# Side-chain swaps in a minibinder against uroporphyrin-III C-methyltransferase

The starting design is an 84-residue helical minibinder that lays its second and third helices against a largely helical patch of a bacterial uroporphyrin-III C-methyltransferase. All structures and binding effects here are computed, not measured, and may be mistaken.

Target sequence: MGRMHDLKIKRVYEPYDETDGYRILIDRLWPRGISKEKAHLNEWNKDVTPSPALRKWFSHDPKLFAGFKQAYEMELKDNIHVIWFIEHIETLLKEENVTLLYGAKSPTCNHAMILKEWIETHRESRE

Starting binder: NEEESEERLESVKQKLESALKKYIEGDGKDSKEALDLFAELLAEAQGNERIQELIKKYYKILIALIEKREEREEEEEEEEEEEQ

Folding the sequences together gives this model.
């Protein structure tokens, strides 16, 4: 059996919690104002983030989020690093929770939410 | 009907080609306008795989062009804007 630890998202500035498990930062740039010691990262993955052009266009504008999501999903579909990342996440979840960390202020209009949903959908497809 | 479907596909193709051409012929500062159009077309194309694949093809081209041009400029602006 061995079901299932949780895949979570969390803002990197929120307090560390042991239940976060394996902590992966999924931002292209290091978050301002937090040391590597305080971030408690196990991994920093820049290869699954939105393209710089798309991120710049979005600029965290809620009115653009629907379009941002569609475009980022197109990028995720063709990104071989995402395929490897999903397999990696599946392996980690057998041992502990996995938390995707992001710097953006909005808890609902961010790329981490999109990526989490993508992973959950595409893990099930493989099974 | 099939004629309406083909007209819609051709209309989307013309918009995509026009936006890409405008970006190429401009000075590279129209990336927002081009991506705004792509986002609009993607929203309109929900449920239409033919149109989605057409948009995806041009999107890859547009993103590559934007990033090639903006890598030179972005390094300077990113230092001022991000402070990271």
């Amino acid at each position: 059996m061995g079901r299932m630890h949780d895949l979570k998202i969390k803002r990197v500035y929120e307090p560390y919690d042991e239940t976060d498990g394996y902590r992966i930062l999924i931002d292209r740039l290091w978050p301002r104002g937090i040391s590597k010691e305080k971030a408690h990262l196990n991994e920093w993955n820049k290869d699954v983030t939105p393209s710089p052009a798309l991120r710049k266009w979005f600029s965290h504008d809620p009115k653009l989020f629907a379009g941002f999501k569609q475009a980022y999903e197109m990028e995720l579909k063709d990104n071989i690093h995402v395929i490897w990342f999903i397999e990696h996440i599946e392996t980690l979840l057998k041992e502990e929770n996995v938390t995707l960390l992001y710097g953006a202020k909005s808890p609902t209009c961010n790329h981490a939410m999109i990526l989490k949903e993508w992973i959950e959908t595409h893990r099930e497809s493989r099974e | 009907n099939e004629e309406e479907s083909e007209e819609r596909l051709e209309s989307v193709k013309q918009k995509l080609e026009s936006a890409l051409k405008k970006y190429i012929e401009g000075d590279g500062k129209d990336s927002k306008e081009a991506l705004d159009l792509f986002a609009e077309l993607l929203a309109e194309a929900q449920g239409n795989e033919r149109i989605q694949e057409l948009i995806k093809k041009y999107y890859k081209i547009l993103i590559a062009l934007i990033e090639k041009r903006e890598e030179r400029e972005e390094e300077e602006e990113e230092e001022e804007e991000e402070e990271q």

On binder helix 2, Leu35, Asp36 and Ala39 surround target Trp57, while Leu42 rests against target Gln70, Ala71 and Met74. On helix 3, Tyr59 covers target Ala71, Met74 and Glu75, and Lys56 and Lys60 form salt bridges with target Asp78. Farther along, binder Ile66 and Glu67 meet target Ala53, and Glu74 pairs with target Arg28.

Every swap is in the binder. Each candidate is built from, and compared with, the best design so far, called the parent sequence.

## Q46M, E67L and E83K

For this variant, the predicted strength of binding shrinks sharply. In the parent, Glu67 lies against target Pro52 and Ala53 and hydrogen-bonds to the Ala53 backbone, which a leucine side chain cannot do. Loop residue Gln46 and helix 3 residue Glu83 only graze target Gln70 and Arg32, respectively. The candidate has no reliable pose, and the loss cannot be assigned to one swap.

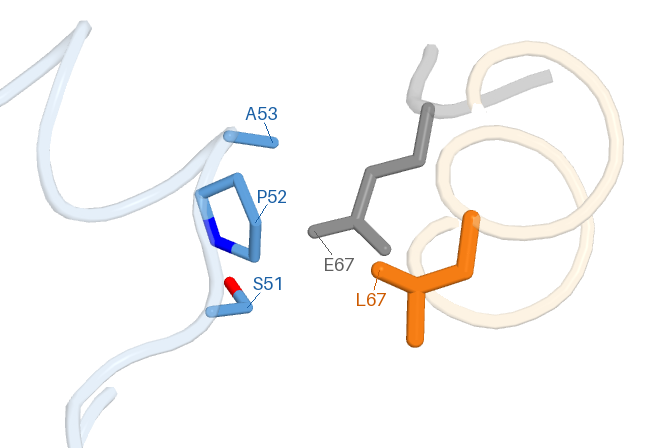
E67L beside target Ser51, Pro52 and Ala53, with the old side chain in gray, the new one in orange and target residues in blue. In every panel, a dashed line is a polar contact in that particular model; the text follows the consensus of the predictions, so the two can differ.

## E67L, E83R and Q84E

Taken together, these swaps appear to disfavor predicted binding strongly. Leu67 again lacks the polar tip that reaches the target Ala53 backbone. Binder positions 83 and 84 only brush target Arg32 in the parent, though an arginine there could introduce repulsion. No dependable placement emerges to test either explanation.

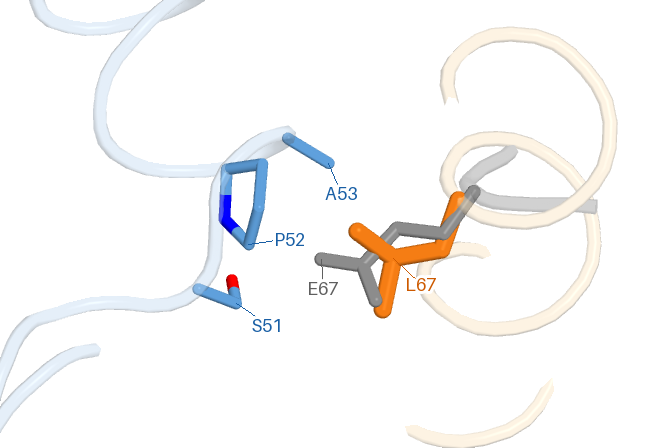
E67L near target Ser51, Pro52 and Ala53, with the variant laid onto the earlier design's pose.

## L42Y and E70H

This pair appears highly detrimental to predicted binding. Binder Leu42 fits against target Gln70, Ala71 and Met74, where a tyrosine ring may be too large. Binder Glu70, on helix 3, has only a glancing contact with target Lys56, but histidine removes a complementary charge. The candidate cannot be placed with confidence, so crowding remains an inference.

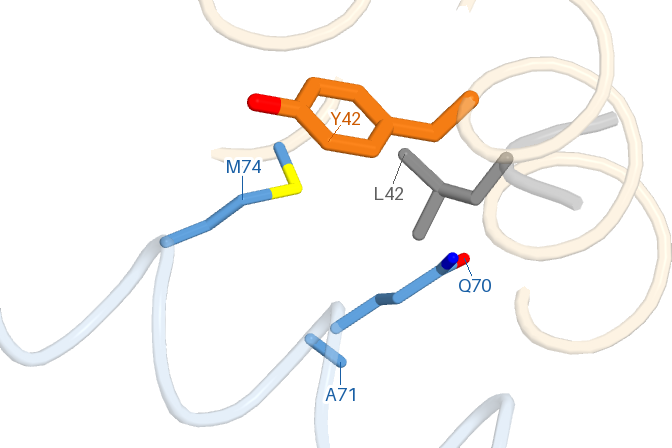
L42Y with target Gln70, Ala71 and Met74.

## I66V and E78L

Relative to the parent sequence, I66V with E78L makes the predicted interaction much weaker. Valine shortens the helix 3 side chain that rests on target Ala53, while leucine replaces a glutamate that skims target Leu29. No convincing pose results, and these modest contacts do not readily explain so large a loss.

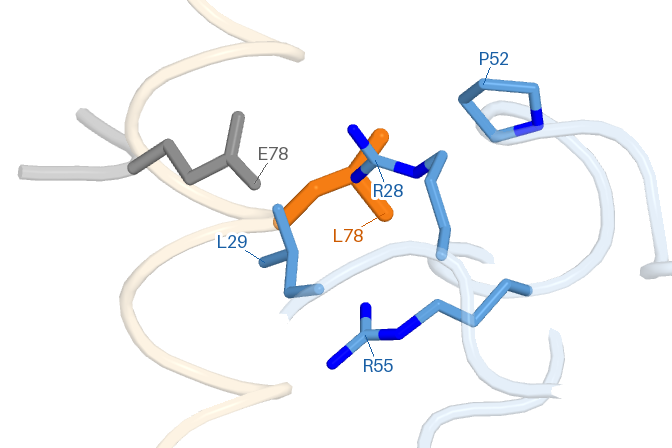
E78L near target Arg28, Leu29, Pro52 and Arg55, with the variant laid onto the earlier design's pose.

## Y59S, E82D and Q84W

For this variant, computed binding strength falls steeply. Binder Tyr59 spreads its ring over target Ala71, Met74 and Glu75 and hydrogen-bonds to Glu75. Serine keeps a hydroxyl but has neither the ring nor the reach. Since binder Glu82 and Gln84 scarcely meet target Arg32, Y59S is the likeliest cause, although it is not isolated and the pose is unresolved.

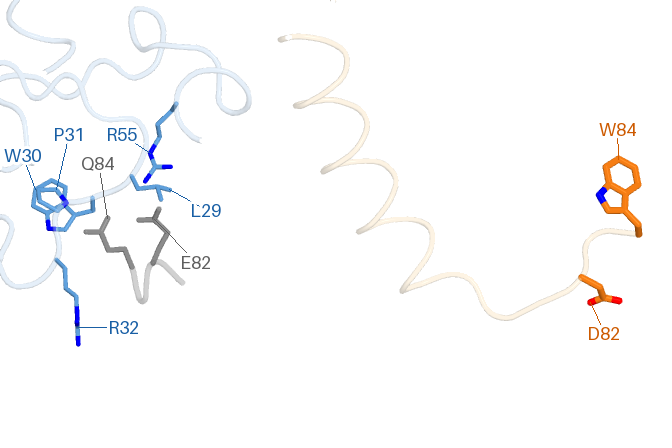
Q84W and E82D near target Leu29, Trp30, Pro31, Arg32 and Arg55, with the variant laid onto the earlier design's pose.

## A39L and E67L

Taken together, these swaps appear roughly binding-neutral in the prediction. Leu39 keeps the contact with target Trp57 and extends to Ala71, and binder Leu35 gains target Ala53. Leu67 retains target Pro52 but loses Ala53 and its hydrogen bond. Added nonpolar contact on helix 2 may offset that loss. Leucine at 67 is evidently tolerable in some settings, and the parent is retained.

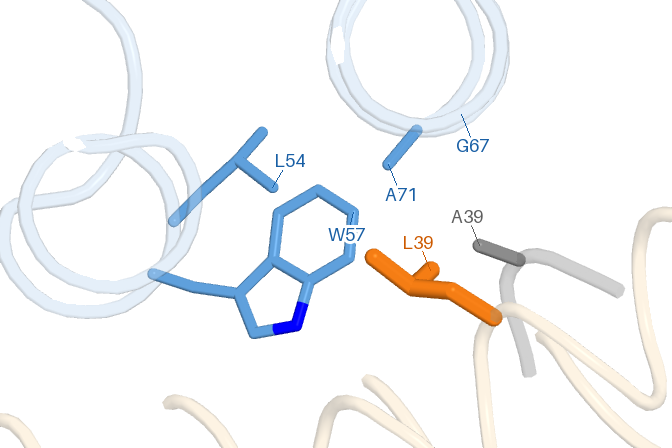
A39L with target Leu54, Trp57, Gly67 and Ala71.

## E82G

E82G appears largely inconsequential for predicted binding. Glycine gives up a marginal contact with target Arg32, the pose shifts, and binder Glu74 loses its salt bridge to target Arg28. These interactions at the far end of helix 3 seem to contribute little. The swap is not kept.

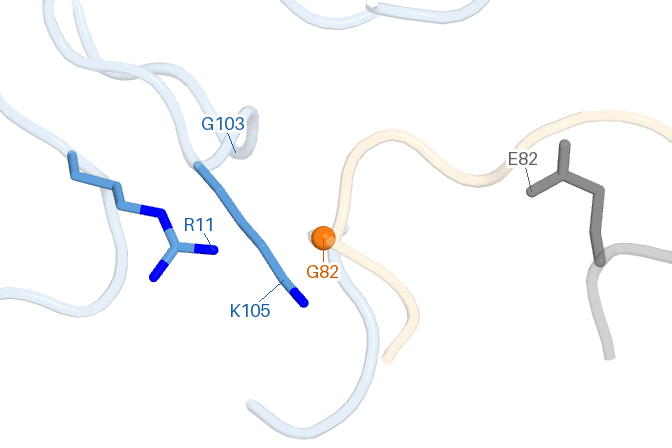
E82G near target Arg11, Gly103 and Lys105, with the old binder laid onto the new pose.

## Q52Y and E83D

Relative to the parent sequence, this pair makes the predicted interaction much stronger. Gln52, early in helix 3, has no lasting target contact, whereas Tyr52 lies against target Met74. Aromatic rings pair well with methionine's flexible, sulfur-containing side chain, which plausibly explains the gain. Asp83 loses a faint contact with target Arg32, and the bridge from binder Glu74 to target Arg28 disappears. Both swaps are carried forward.

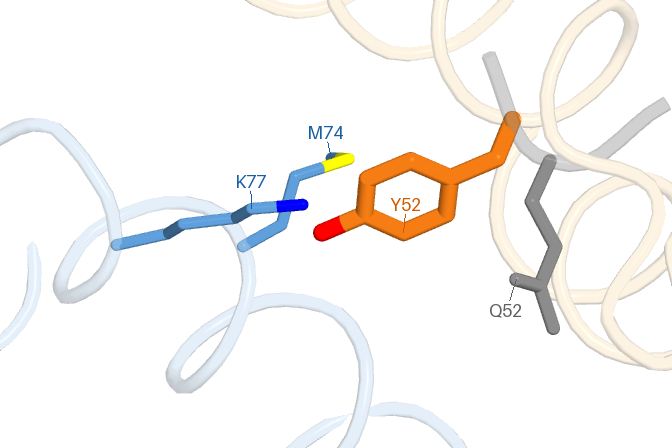
Q52Y with target Met74 and Lys77.

## E67G

For the E67G variant, the predicted strength of binding shrinks. Glycine loses the contacts with target Pro52 and Ala53, including the hydrogen bond, and the pose shifts. This single swap suggests that Glu67 helps position helix 3, although glycine may also loosen the helix itself.

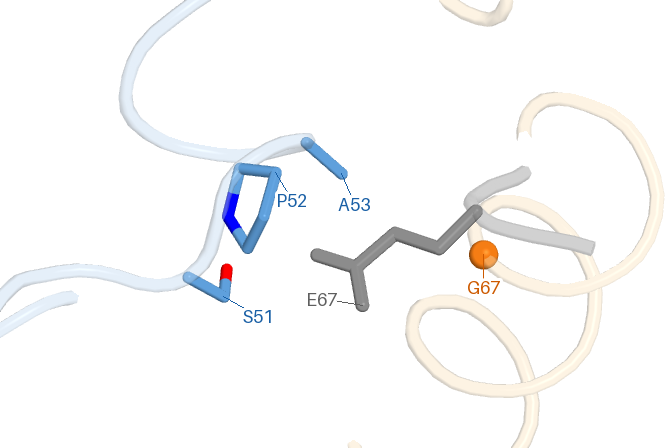
E67G with target Ser51, Pro52 and Ala53.

## L35A and I63A

Taken together, these swaps appear to disfavor predicted binding heavily. Binder Leu35 leans on target Trp57, and Ile63, on helix 3, lightly touches target Ser51, Ala53 and Leu54. Two alanines remove much nonpolar bulk, which could hollow out the interface or weaken the binder's own core. No trustworthy pose is available to distinguish these possibilities.

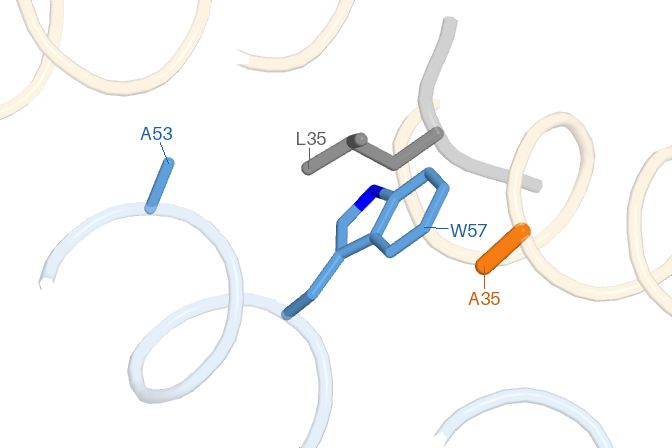
L35A with target Ala53 and Trp57.

## E4H, D36T and L42I

This combination appears beneficial to predicted binding. Thr36 preserves the hydrogen bond to target Trp57 without aspartate's charge. Ile42 touches target Gln70, Ala71 and Met74, whereas Leu42 in the current parent misses Ala71. Position 4, on helix 1, stays clear of the target.

As the pose shifts, binder Glu53 forms a salt bridge with target Lys77 and Ile55 reaches target Met74, while binder Glu78 leaves target Leu29. A closer fit around Met74 may be responsible, but no swap can be credited alone. All three enter the parent sequence.

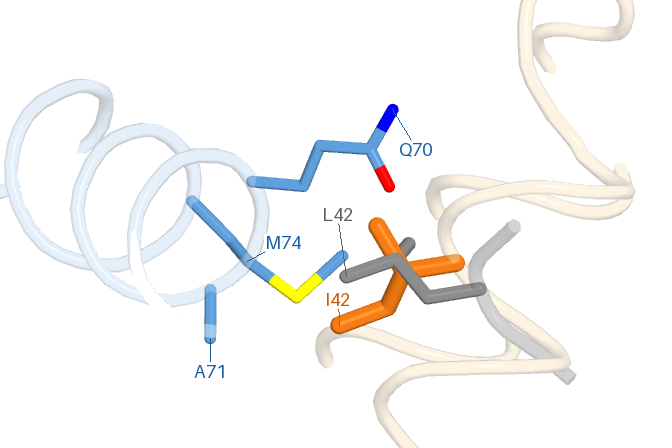
L42I with target Gln70, Ala71 and Met74.

## K56R, Y59F and I63V

Relative to the parent sequence, these swaps make the modelled interaction far weaker. Phe59 keeps the ring contacts but lacks the hydroxyl that bonds to target Glu75. Arg56 retains the salt bridge to target Asp78 and remains near the like-charged target Lys77. Val63 loses light contacts with target Ala53 and Leu54, and in the shifted pose binder Glu67 no longer rests on Ala53. The missing hydroxyl is a plausible cause, but the bulkier arginine or smaller valine could also matter.

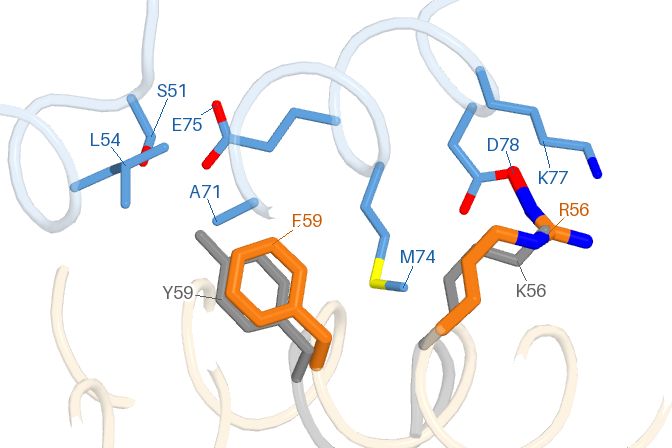
Y59F and K56R with target Ser51, Leu54, Ala71, Met74, Glu75, Lys77 and Asp78.

## K56Y

For the K56Y variant, expected binding strength drops markedly. Binder Lys56 touches target Met74 and forms a salt bridge with Asp78. Tyrosine gives up that bridge but touches both residues, hydrogen-bonds to Asp78 and the Met74 backbone, and removes the repulsion with target Lys77. Binder Glu80 also gains a bridge to target Arg55. These contacts look favorable and do not explain the outcome.

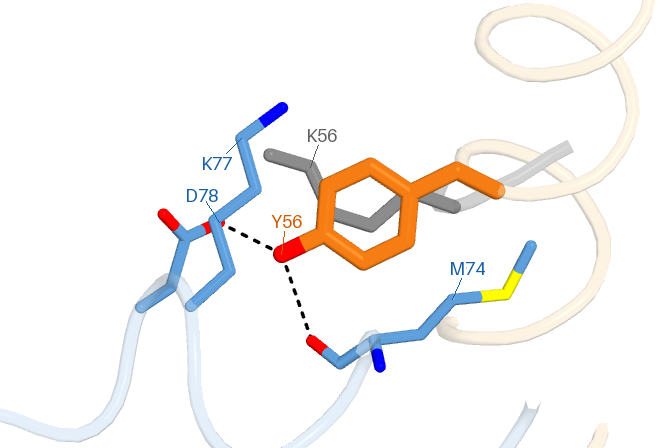
K56Y with target Met74, Lys77 and Asp78.

## Q46R and E67V

Taken together, these swaps appear strongly unfavorable for predicted binding. Arg46 loses the loop's slight contact with target Gln70. Val67, short and nonpolar, only grazes target Pro52 and Ala53 and cannot make the hydrogen bond. The pose shifts and binder Leu35 gains target Ala53, apparently without compensating. The result agrees with E67G, though Arg46 may share responsibility.

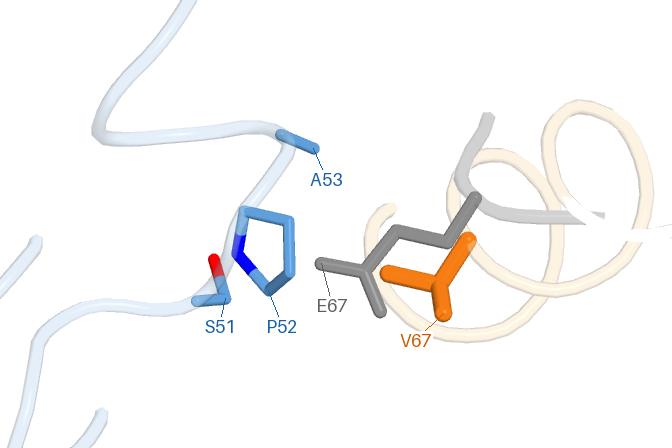
E67V with target Ser51, Pro52 and Ala53.

## Y52V

Y52V appears severely detrimental to predicted binding. Binder Tyr52 reaches target Met74, whereas valine makes no sustained target contact. Hydrophobicity without reach therefore seems insufficient. This isolated swap supports tyrosine as the main source of the earlier gain from Q52Y and E83D.

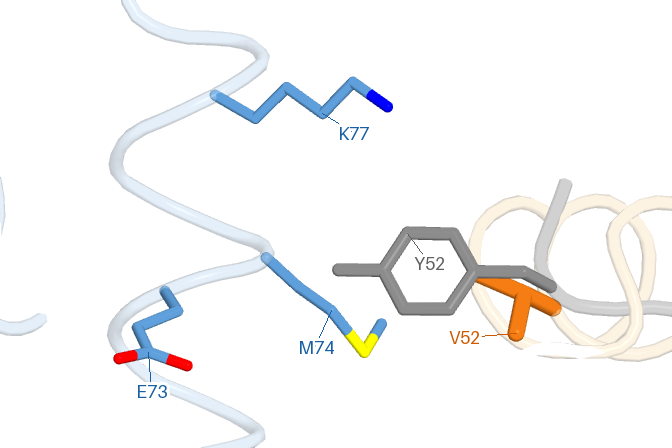
Y52V with target Glu73, Met74 and Lys77.

## A39V

Relative to the parent sequence, A39V makes the predicted interaction stronger. Valine keeps the contact with target Trp57 and adds Gly67, whose lack of a side chain leaves room on the target helix. The pose adjusts, and binder Leu35 gains target Ala53. A slightly larger nonpolar group probably fills this space better than alanine. The swap is carried forward.

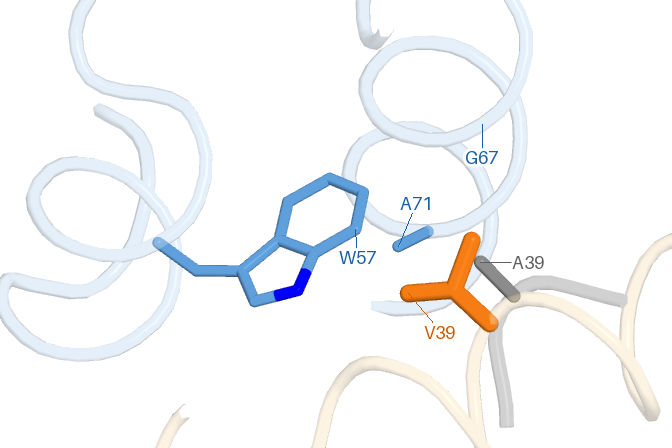
A39V with target Trp57, Gly67 and Ala71.

## A43T and K56G

For this variant, the predicted strength of binding persists at about the same level. Thr43, like alanine, only skims target Gln70. Gly56 loses the bridge to target Asp78 and most contact with Met74, but also removes the repulsion with Lys77. Binder Glu53 loses its bridge to target Lys77, while Tyr52 gains a hydrogen bond to the target Met74 backbone and Lys60 settles against target Asp78.

The Lys56 bridge thus seems dispensable here, so the K56Y penalty may reflect an awkward ring more than a lost charge. Neither swap is kept.

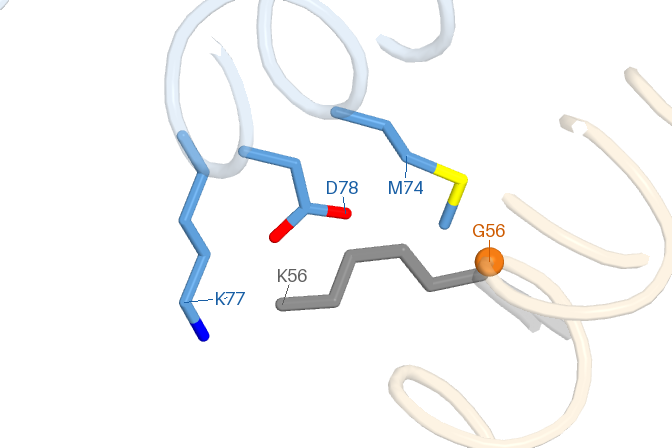
K56G with target Met74, Lys77 and Asp78.

## The resulting design

The best design overall carries E4H, D36T, A39V, L42I, Q52Y and E83D. It is predicted to bind far better than the starting design, with a confidently modelled interface.

Final binder: NEEHSEERLESVKQKLESALKKYIEGDGKDSKEALTLFVELIAEAQGNERIYELIKKYYKILIALIEKREEREEEEEEEEEEDQ

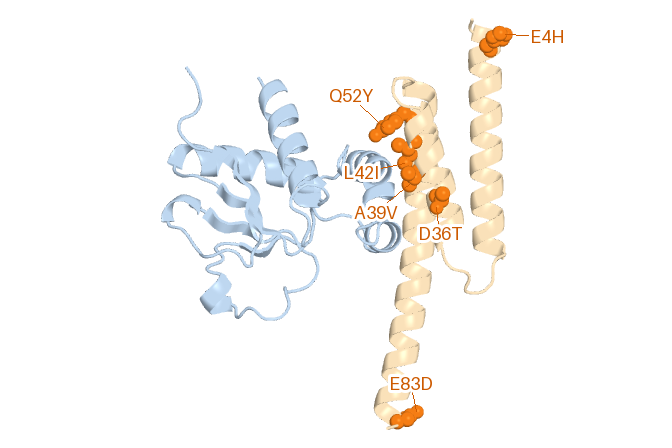
The whole final complex, with the target in pale blue, the binder in pale orange and side chains that differ from the start as orange spheres.

## What the predictions favor

The predictions favor enclosing target Met74 with binder Ile42, Tyr52, Ile55 and Tyr59. Position 52 needs reach, which tyrosine supplies and valine lacks. At 59, tyrosine offers both a ring and a hydroxyl for target Glu75, and at 42, a branched aliphatic side chain seems to fit.

Around target Trp57, the favored arrangement is nonpolar Leu35, hydrogen-bonding Thr36 and compact Val39. Beside target Pro52 and Ala53, binder Ile66 gives nonpolar contact, while Glu67 has the length and polarity to bond to the Ala53 backbone. Binder Glu53, Lys56 and Glu70 complement target Lys77, Asp78 and Lys56, respectively, though the first two bridges appear expendable.

The clearest things to avoid are valine at 52, tyrosine at 56 and glycine at 67. Tyrosine at 42 and smaller side chains at 35, 59, 63 and 66 also warrant caution, although they are tested only in combinations. The binder's acidic tail appears to add little, and extra contacts alone do not guarantee stronger predicted binding.